A glutamate holds its charge beside a shallow, helical patch of alanine and leucine on the target, an ArsC family reductase from Gammaproteobacteria.

Target sequence: MITVYGIKNCDTIKKARRWLEAHGIDYRFHDYRADGIDAALLNTFIAESGWQPLLNTRGTTWRKLDEATRNGITDAASAAALMTEMPAIIKRPLLCATGKPMLLGFSESSYQQFFDEV

Starting minibinder, 93 residues: SEDDEGLPPEERKELLAERLYRRARAFEAIFRQARSEEEVDAIERIGLAGLEREYEGPFPEVVEEHAPRLLAAFRRALRRGRRRARRAERARR

Here is the predicted structure of the unmutated complex.
């Protein structure tokens, strides 16, 4: 099973979904806002990649946090709390397939490589 | 606006309430994972700031209606999480 996680109204998500469809890949889209996000889901992501790579620290969501909040994100639990509050801070898309490492972000080359490897 | 898809206001209010309680359940689980008082303090700060931000949305009266229950649940999870974190810290020493 192939699952794409993210936020529906994101340009990068739309690009990833269009690429998958153009290549005939069946997938499920999980919208954090519509389908939810809970600790079990976040723990799966964190166990796979660690919490640091999951945070989009280059975006406006991160920059708008006050300094005390940014400085308090020092572990998986605090990162999970922030991701629950602000799903937009989670790097998107996340591409998951059974038996393969999770892929963070979208580029045509990274998606091509992901599906070329069996 | 979080669900401004043409839904009637009462339906939008119900969806907000559902999201607030889903969020509360997520924080209960996250508090259970904390292993230090520093982690608990960070989770507390993030969670309280997030609830305050809900008042900036389109239906602050819904937030106000549910706030006593949401805060009570949050404080219970916080107390339990702090006890667990203190126990975990002692076990590591």
């Amino acid at each position: 099973m192939i699952t794409v996680y993210g936020i529906k109204n994101c340009d990068t998500i739309k690009k990833a979904r269009r690429w998958l469809e153009a290549h005939g890949i069946d997938y499920r889209f999980h919208d954090y806002r519509a389908d939810g996000i809970d600790a079990a889901l976040l723990n799966t992501f964190i166990a796979e990649s660690g919490w640091q790579p999951l945070l989009n620290t280059r975006g406006t969501t991160w920059r708008k946090l006050d300094e005390a909040t940014r400085n308090g994100i020092t572990d998986a639990a605090s990162a999970a709390a922030l991701m629950t509050e602000m799903p937009a801070i989670i790097k998107r898309p996340l591409l998951c397939a059974t038996g393969k490492p999770m892929l963070l972000g979208f580029s045509e080359s990274s998606y091509q490589q992901f599906f070329d490897e069996v | 606006s979080e669900d401004d898809e043409g839904l009637p206001p009462e339906e939008r209010k119900e969806l907000l309430a559902e999201r607030l309680y889903r969020r509360a359940r997520a924080f209960e689980a996250i508090f259970r994972q904390a292993r230090s008082e520093e982690e608990v303090d960070a989770i507390e700060r993030i969670g309280l700031a997030g609830l305050e931000r809900e008042y900036e949305g389109p239906f602050p009266e819904v937030v106000e209606e549910h706030a006593p229950r949401l805060l009570a649940a949050f404080r219970r999870a916080l107390r339990r999480g702090r006890r667990r974190a203190r126990r975990a810290e002692r076990a590591r020493r």

That glutamate is the target's E85. Each step compares a binder mutation with the parent sequence, the best design up to that point. All structures and binding effects here are inferred by computation, not measured.

Q: What happens to binding of the target when the binder carries I46→L in its second helix?

A: Binding is predicted to deteriorate. Leucine is as greasy as isoleucine but branches farther from the backbone. Neither design can be placed reliably on the target, so no contact explains the difference. I46 stays.

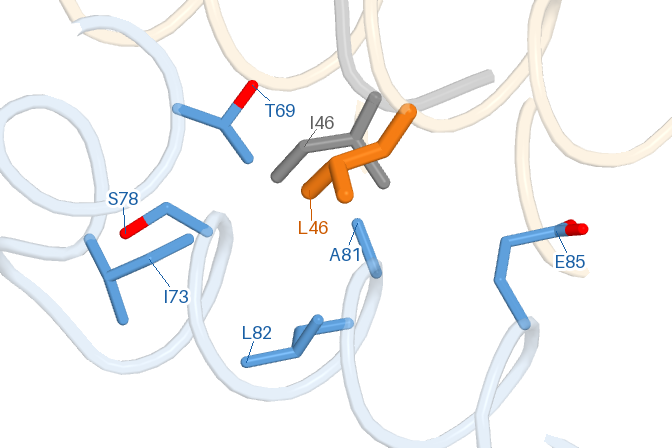
I46→L, with the old side chain in gray, the new one in orange, and target residues including T69, A81, L82 and E85 in blue. Throughout, dashed lines are the polar contacts of just the one model drawn; the description keeps to bonds found in a majority of the models.

Q: Does Y55→R, farther along the second helix, raise binding?

A: It does, by a large predicted margin. The binder now takes a defined position, yet R55 makes no lasting contact with the target. Trading an aromatic ring for a flexible cation may act indirectly, through the binder's fold or overall charge. R55 is carried forward.

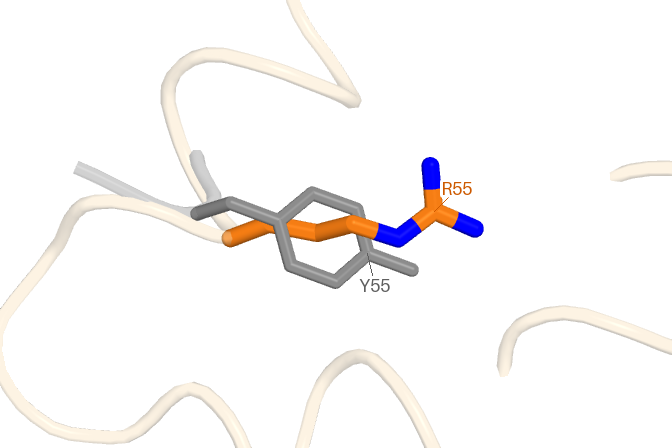
Y55→R, with no target residue near enough to draw.

Q: Is A42→T, in the second helix, a neutral change as far as binding goes?

A: No, it's predicted to be beneficial. Both residues rest against the target's G72. Glycine leaves its backbone accessible, and the slightly larger threonine may cover that spot more fully. T42 joins the parent sequence.

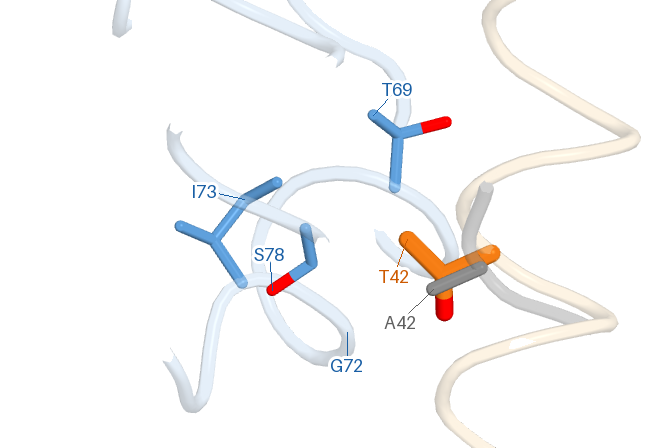
A42→T beside target residues T69, G72, I73 and S78.

Q: With T42→L at the same position, does the binder become less sticky toward the target?

A: Yes, much less sticky in the model. Leucine reaches beyond the target's G72 to T69 and I73, but the binder's I46 loses its own contact with T69. The extra bulk may prop the helices apart, so touching more residues need not mean fitting better. T42 stays.

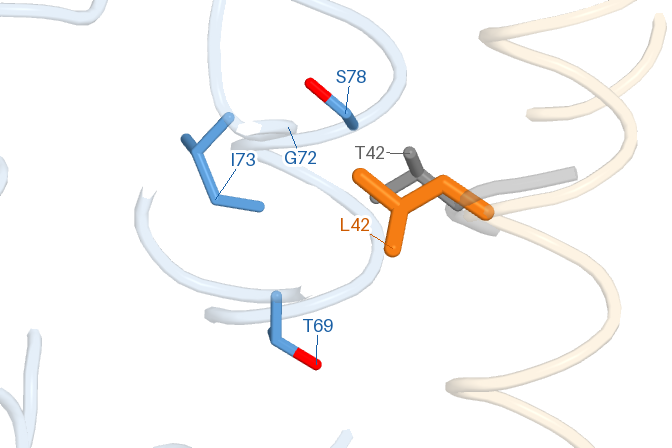
T42→L beside target residues T69, G72, I73 and S78.

Q: Would the binder bind better or worse after E39→R, early in the second helix?

A: Worse, by prediction. E39 lies against the target's D75, acid beside acid, and arginine turns that pairing into a salt bridge. The contacts don't account for the loss, though restraining a long side chain may cost more than the bridge returns. The mutation is dropped.

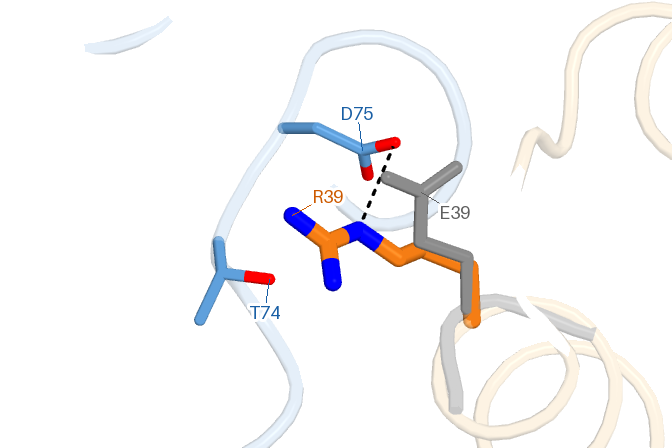
E39→R near target residues T74 and D75.

Q: What happens to binding when the binder carries I46→K?

A: Predicted binding deteriorates sharply. In the parent sequence, I46 nestles among the target's T69, A81, L82 and E85; with lysine, the binder has no dependable placement. Burying a charge against alanine and leucine is probably too costly, even with a glutamate nearby. I46 stays.

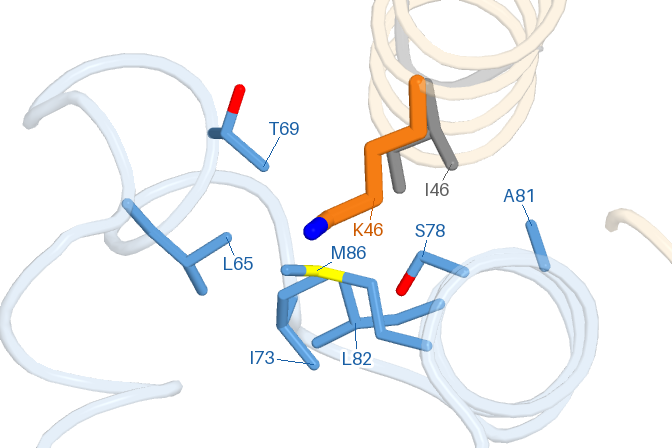
I46→K laid onto the parent's pose, with target residues including T69, A81, L82 and M86.

Q: Does T42→N raise binding?

A: It doesn't; it is expected to lower it. Asparagine still lies against the target's G72 and adds a hydrogen bond to its backbone, but the binder's I46 again parts from target T69. As with leucine, a side chain larger than threonine seems to disturb its neighbor's fit. T42 is kept.

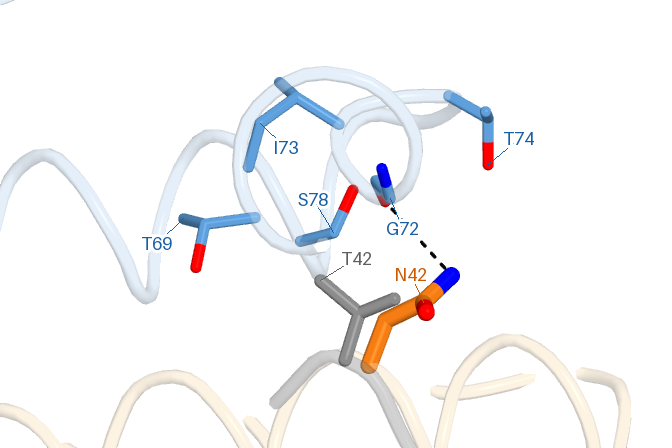
T42→N among target residues T69, G72, I73, T74 and S78.

Q: Is A26→Y, in the first helix, a neutral change for binding?

A: No, it's predicted to be strongly detrimental. A26 only grazes the target's I37, A39 and T84, and the tyrosine variant yields no trustworthy arrangement of the complex. Light contact need not mean spare room, and the ring is probably too big for the gap. A26 stays.

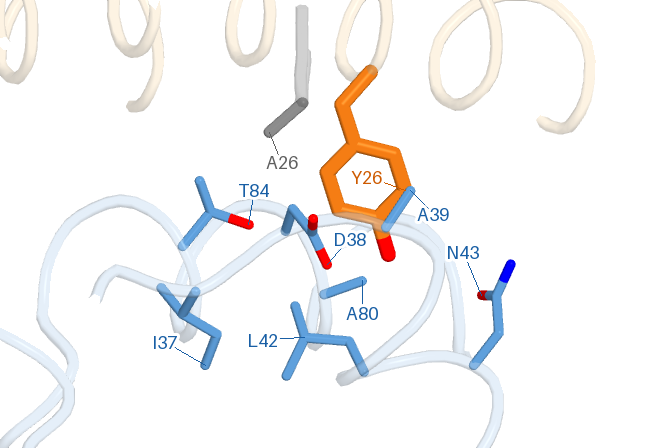
A26→Y with target residues including I37, A39, N43 and T84.

Q: With A26→G, does the binder become less sticky toward the target?

A: Yes, far less sticky, as computed. Glycine brushes the target's A39 but no longer reaches I37 or T84. Removing the methyl group may both leave a hollow and loosen the helix. Alanine, apparently a better size than either replacement, is retained.

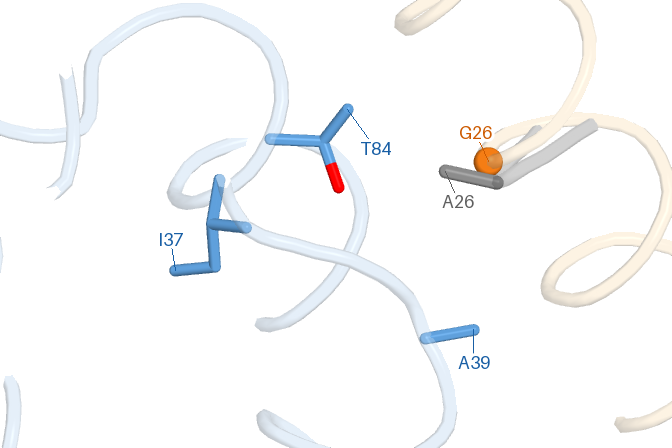
A26→G facing target residues I37, A39 and T84.

Q: Would the binder bind better or worse after E2→W, in its N-terminal loop?

A: Neither; predicted binding is similar. E2 has only glancing contact with the target's N9, whereas tryptophan leans on the target's R33. Aromatic rings often pair well with arginine, but a presumably mobile tail may gain little from it. E2 stays.

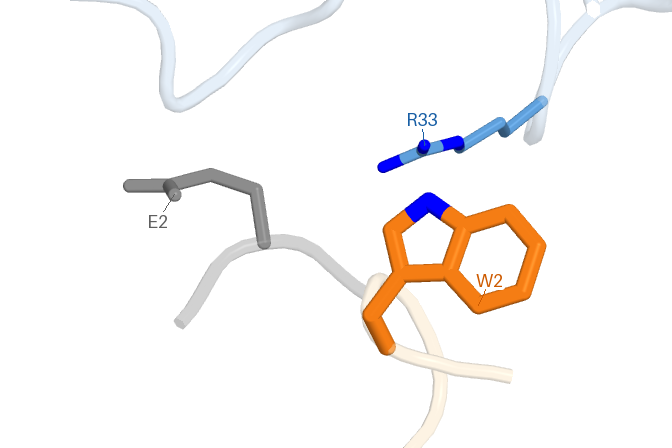
E2→W near target R33, with the old binder laid onto the new pose.

Q: What happens to binding when the binder carries E2→D?

A: Binding is expected to stay level. Aspartate keeps the charge on a shorter side chain and loses the faint touch on target N9, with no persistent contact in its place. Position 2 seems to contribute little, and the parent sequence is unchanged.

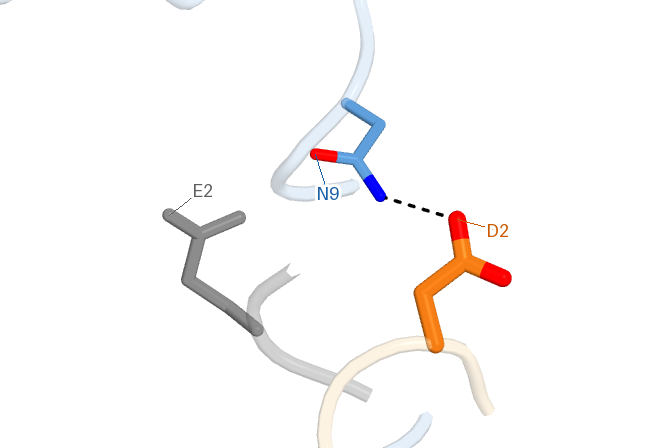
E2→D near target N9, with the old binder laid onto the new pose.

Q: Does G50→N, in the second helix, raise binding?

A: It doesn't; it lowers predicted binding greatly. G50 just skims the target's E85, and with asparagine the binder's position becomes uncertain. The helix may pass so close to the target here that there is no room for this side chain. G50 stays.

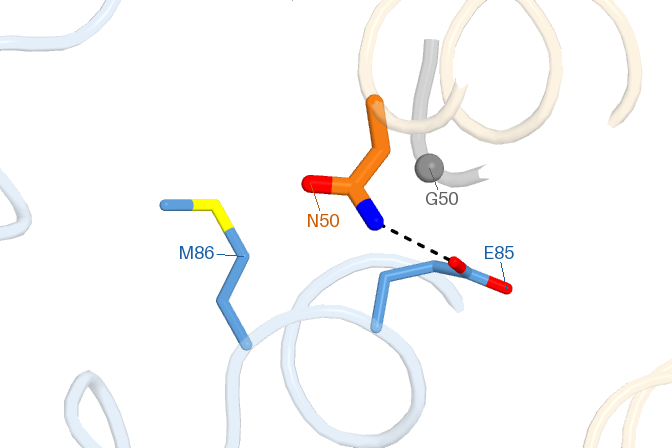
G50→N opposite target residues E85 and M86.

Q: Is E39→S a neutral change as far as binding goes?

A: No, it's beneficial in the model. Serine removes the negative charge beside the target's D75 and hydrogen-bonds to it instead. The binder's T42 also gains a hydrogen bond to the backbone of target G72. Since arginine relieves the repulsion too and fares worse, serine's small size probably matters, perhaps letting the helix settle closer. S39 is carried forward.

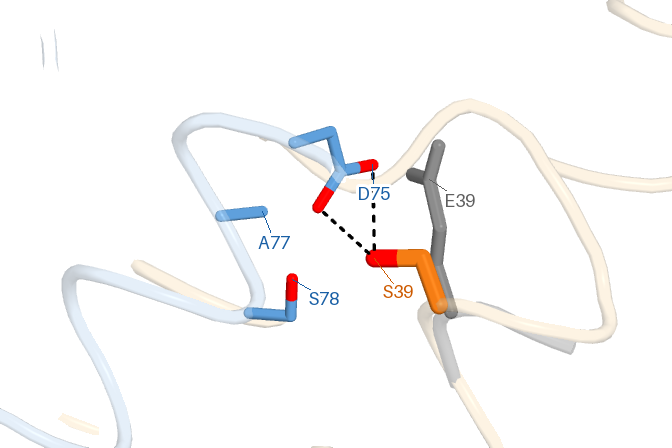
E39→S beside target residues D75, A77 and S78.

Q: With Q33→S, in the first helix, does the binder become less sticky toward the target?

A: No, it is predicted to be about equally sticky. Glutamine hydrogen-bonds to the target's N43, while serine gives that up and merely grazes target A77. Water may satisfy these polar groups about as well as they satisfy each other. Q33 stays.

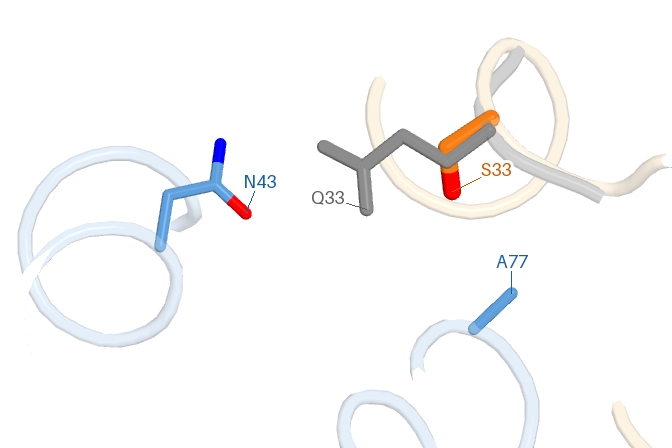
Q33→S with target residues N43 and A77.

Q: Would the binder bind better or worse after I43→E, in the second helix?

A: Much worse, by prediction. I43 covers the target's A77 and A81. Glutamate reaches the same alanines but brings a negative charge close to target D75. Both that repulsion and the cost of stripping water from a carboxylate plausibly contribute. I43 stays.

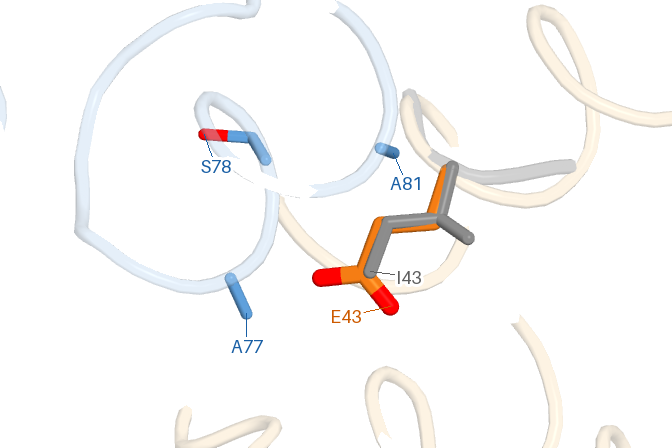
I43→E against target residues A77, S78 and A81.

Q: What happens to binding when the binder carries D3→H in its N-terminal loop?

A: Computed binding stays about level. D3 rests on the target's A34 and hydrogen-bonds to its backbone, but sits near the like charge of target D31. Histidine exchanges all of this for contact with target R33. The effects may cancel, or the tail may simply matter little. D3 is kept.

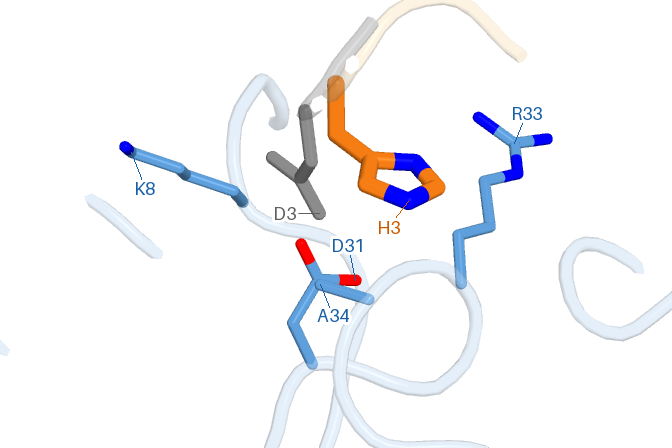
D3→H near target residues K8, D31, R33 and A34.

Q: Does R45→Q, in the second helix, raise binding?

A: It doesn't; predicted binding is flat. Arginine lightly brushes the target's D66, A68 and T69, and glutamine forms a hydrogen bond to T69. A bond at the edge of an interface competes with water, which may explain why nothing is gained. R45 stays.

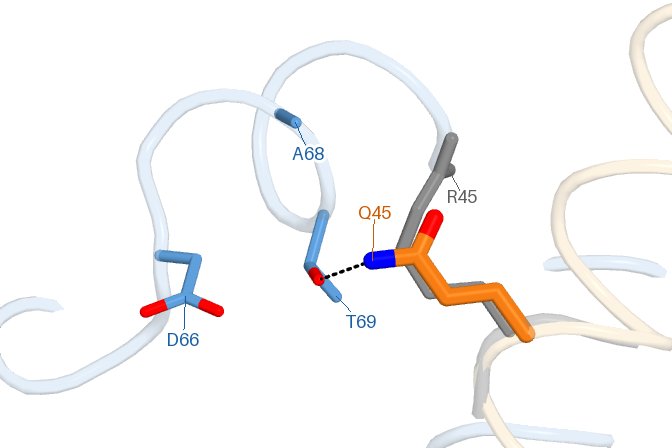
R45→Q beside target residues D66, A68 and T69.

Q: Is I46→V a neutral change for binding?

A: Yes, about neutral in the model. Valine stays against the target's A81 and E85 while letting go of T69 and L82. Like isoleucine, it is nonpolar and branches next to the backbone. That shape may matter more than reach, although leucine's poorer showing comes from an earlier parent sequence. I46 is retained.

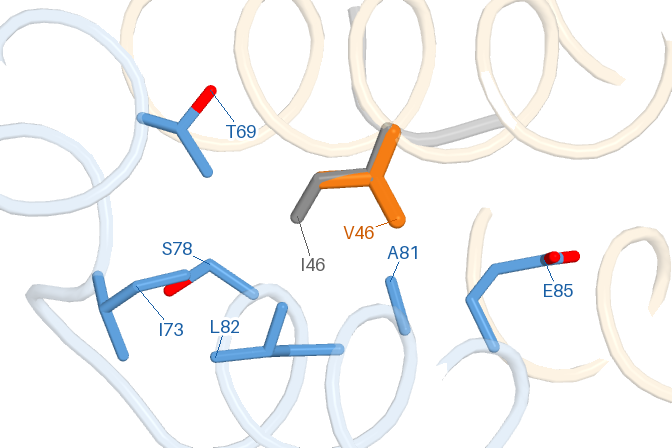
I46→V among target residues including T69, A81, L82 and E85.

Q: With I43→N, does the binder become less sticky toward the target?

A: Yes, it is expected to be less sticky. Asparagine keeps contact with the target's A81 but loses A77, and its polar amide seems a poor partner for methyl groups. The penalty is milder than with glutamate, consistent with charge adding a further cost. I43 stays.

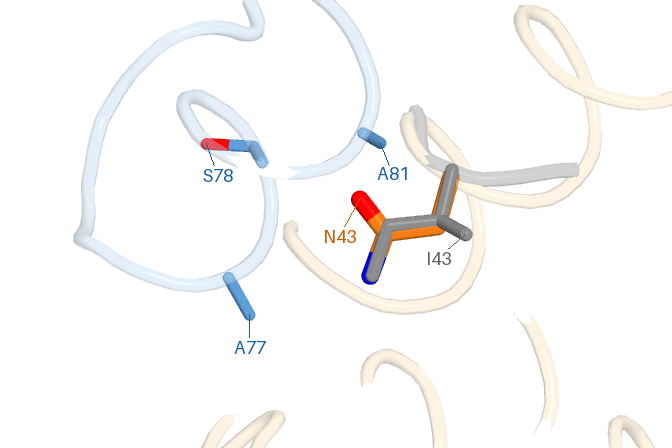
I43→N against target residues A77, S78 and A81.

The best design of the series carries E39→S/A42→T/Y55→R. It has a confidently modelled interface and is predicted to bind far better than the starting design.

Final sequence: SEDDEGLPPEERKELLAERLYRRARAFEAIFRQARSEESVDTIERIGLAGLEREREGPFPEVVEEHAPRLLAAFRRALRRGRRRARRAERARR

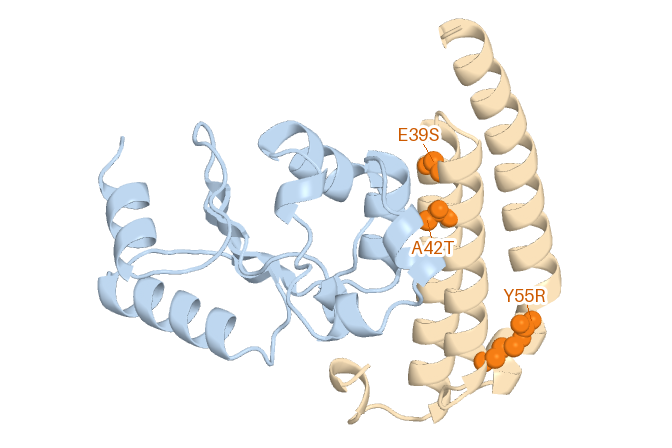
The whole final complex, with the target in pale blue, the binder in pale orange, and the side chains of E39→S/A42→T/Y55→R as orange spheres.

What, then, does this target want? The predictions favor nonpolar cover for the patch around its A77, A81 and L82, supplied by the binder's F27, I30, I43 and I46. Isoleucine suits position 43, and isoleucine or valine suits 46. The target's E85 forms salt bridges with the binder's R23 and R53, although no step tests those arginines, F27 or I30.

Beside the patch, the predictions favor compact hydroxyl side chains: serine at binder position 39 for the target's D75, and threonine at 42 for the backbone of the target's G72. They also favor alanine at binder position 26, glycine at 50, and arginine over tyrosine at 55, a large effect that no direct contact explains. Binder positions 2, 3, 33 and 45 tolerate the mutations tried.

The changes to avoid in the binder, on these predictions, are added bulk at 26, 42 or 50, glycine at 26, polar residues at 43, lysine and perhaps leucine at 46, and long charged side chains at 39, even one that offers a salt bridge.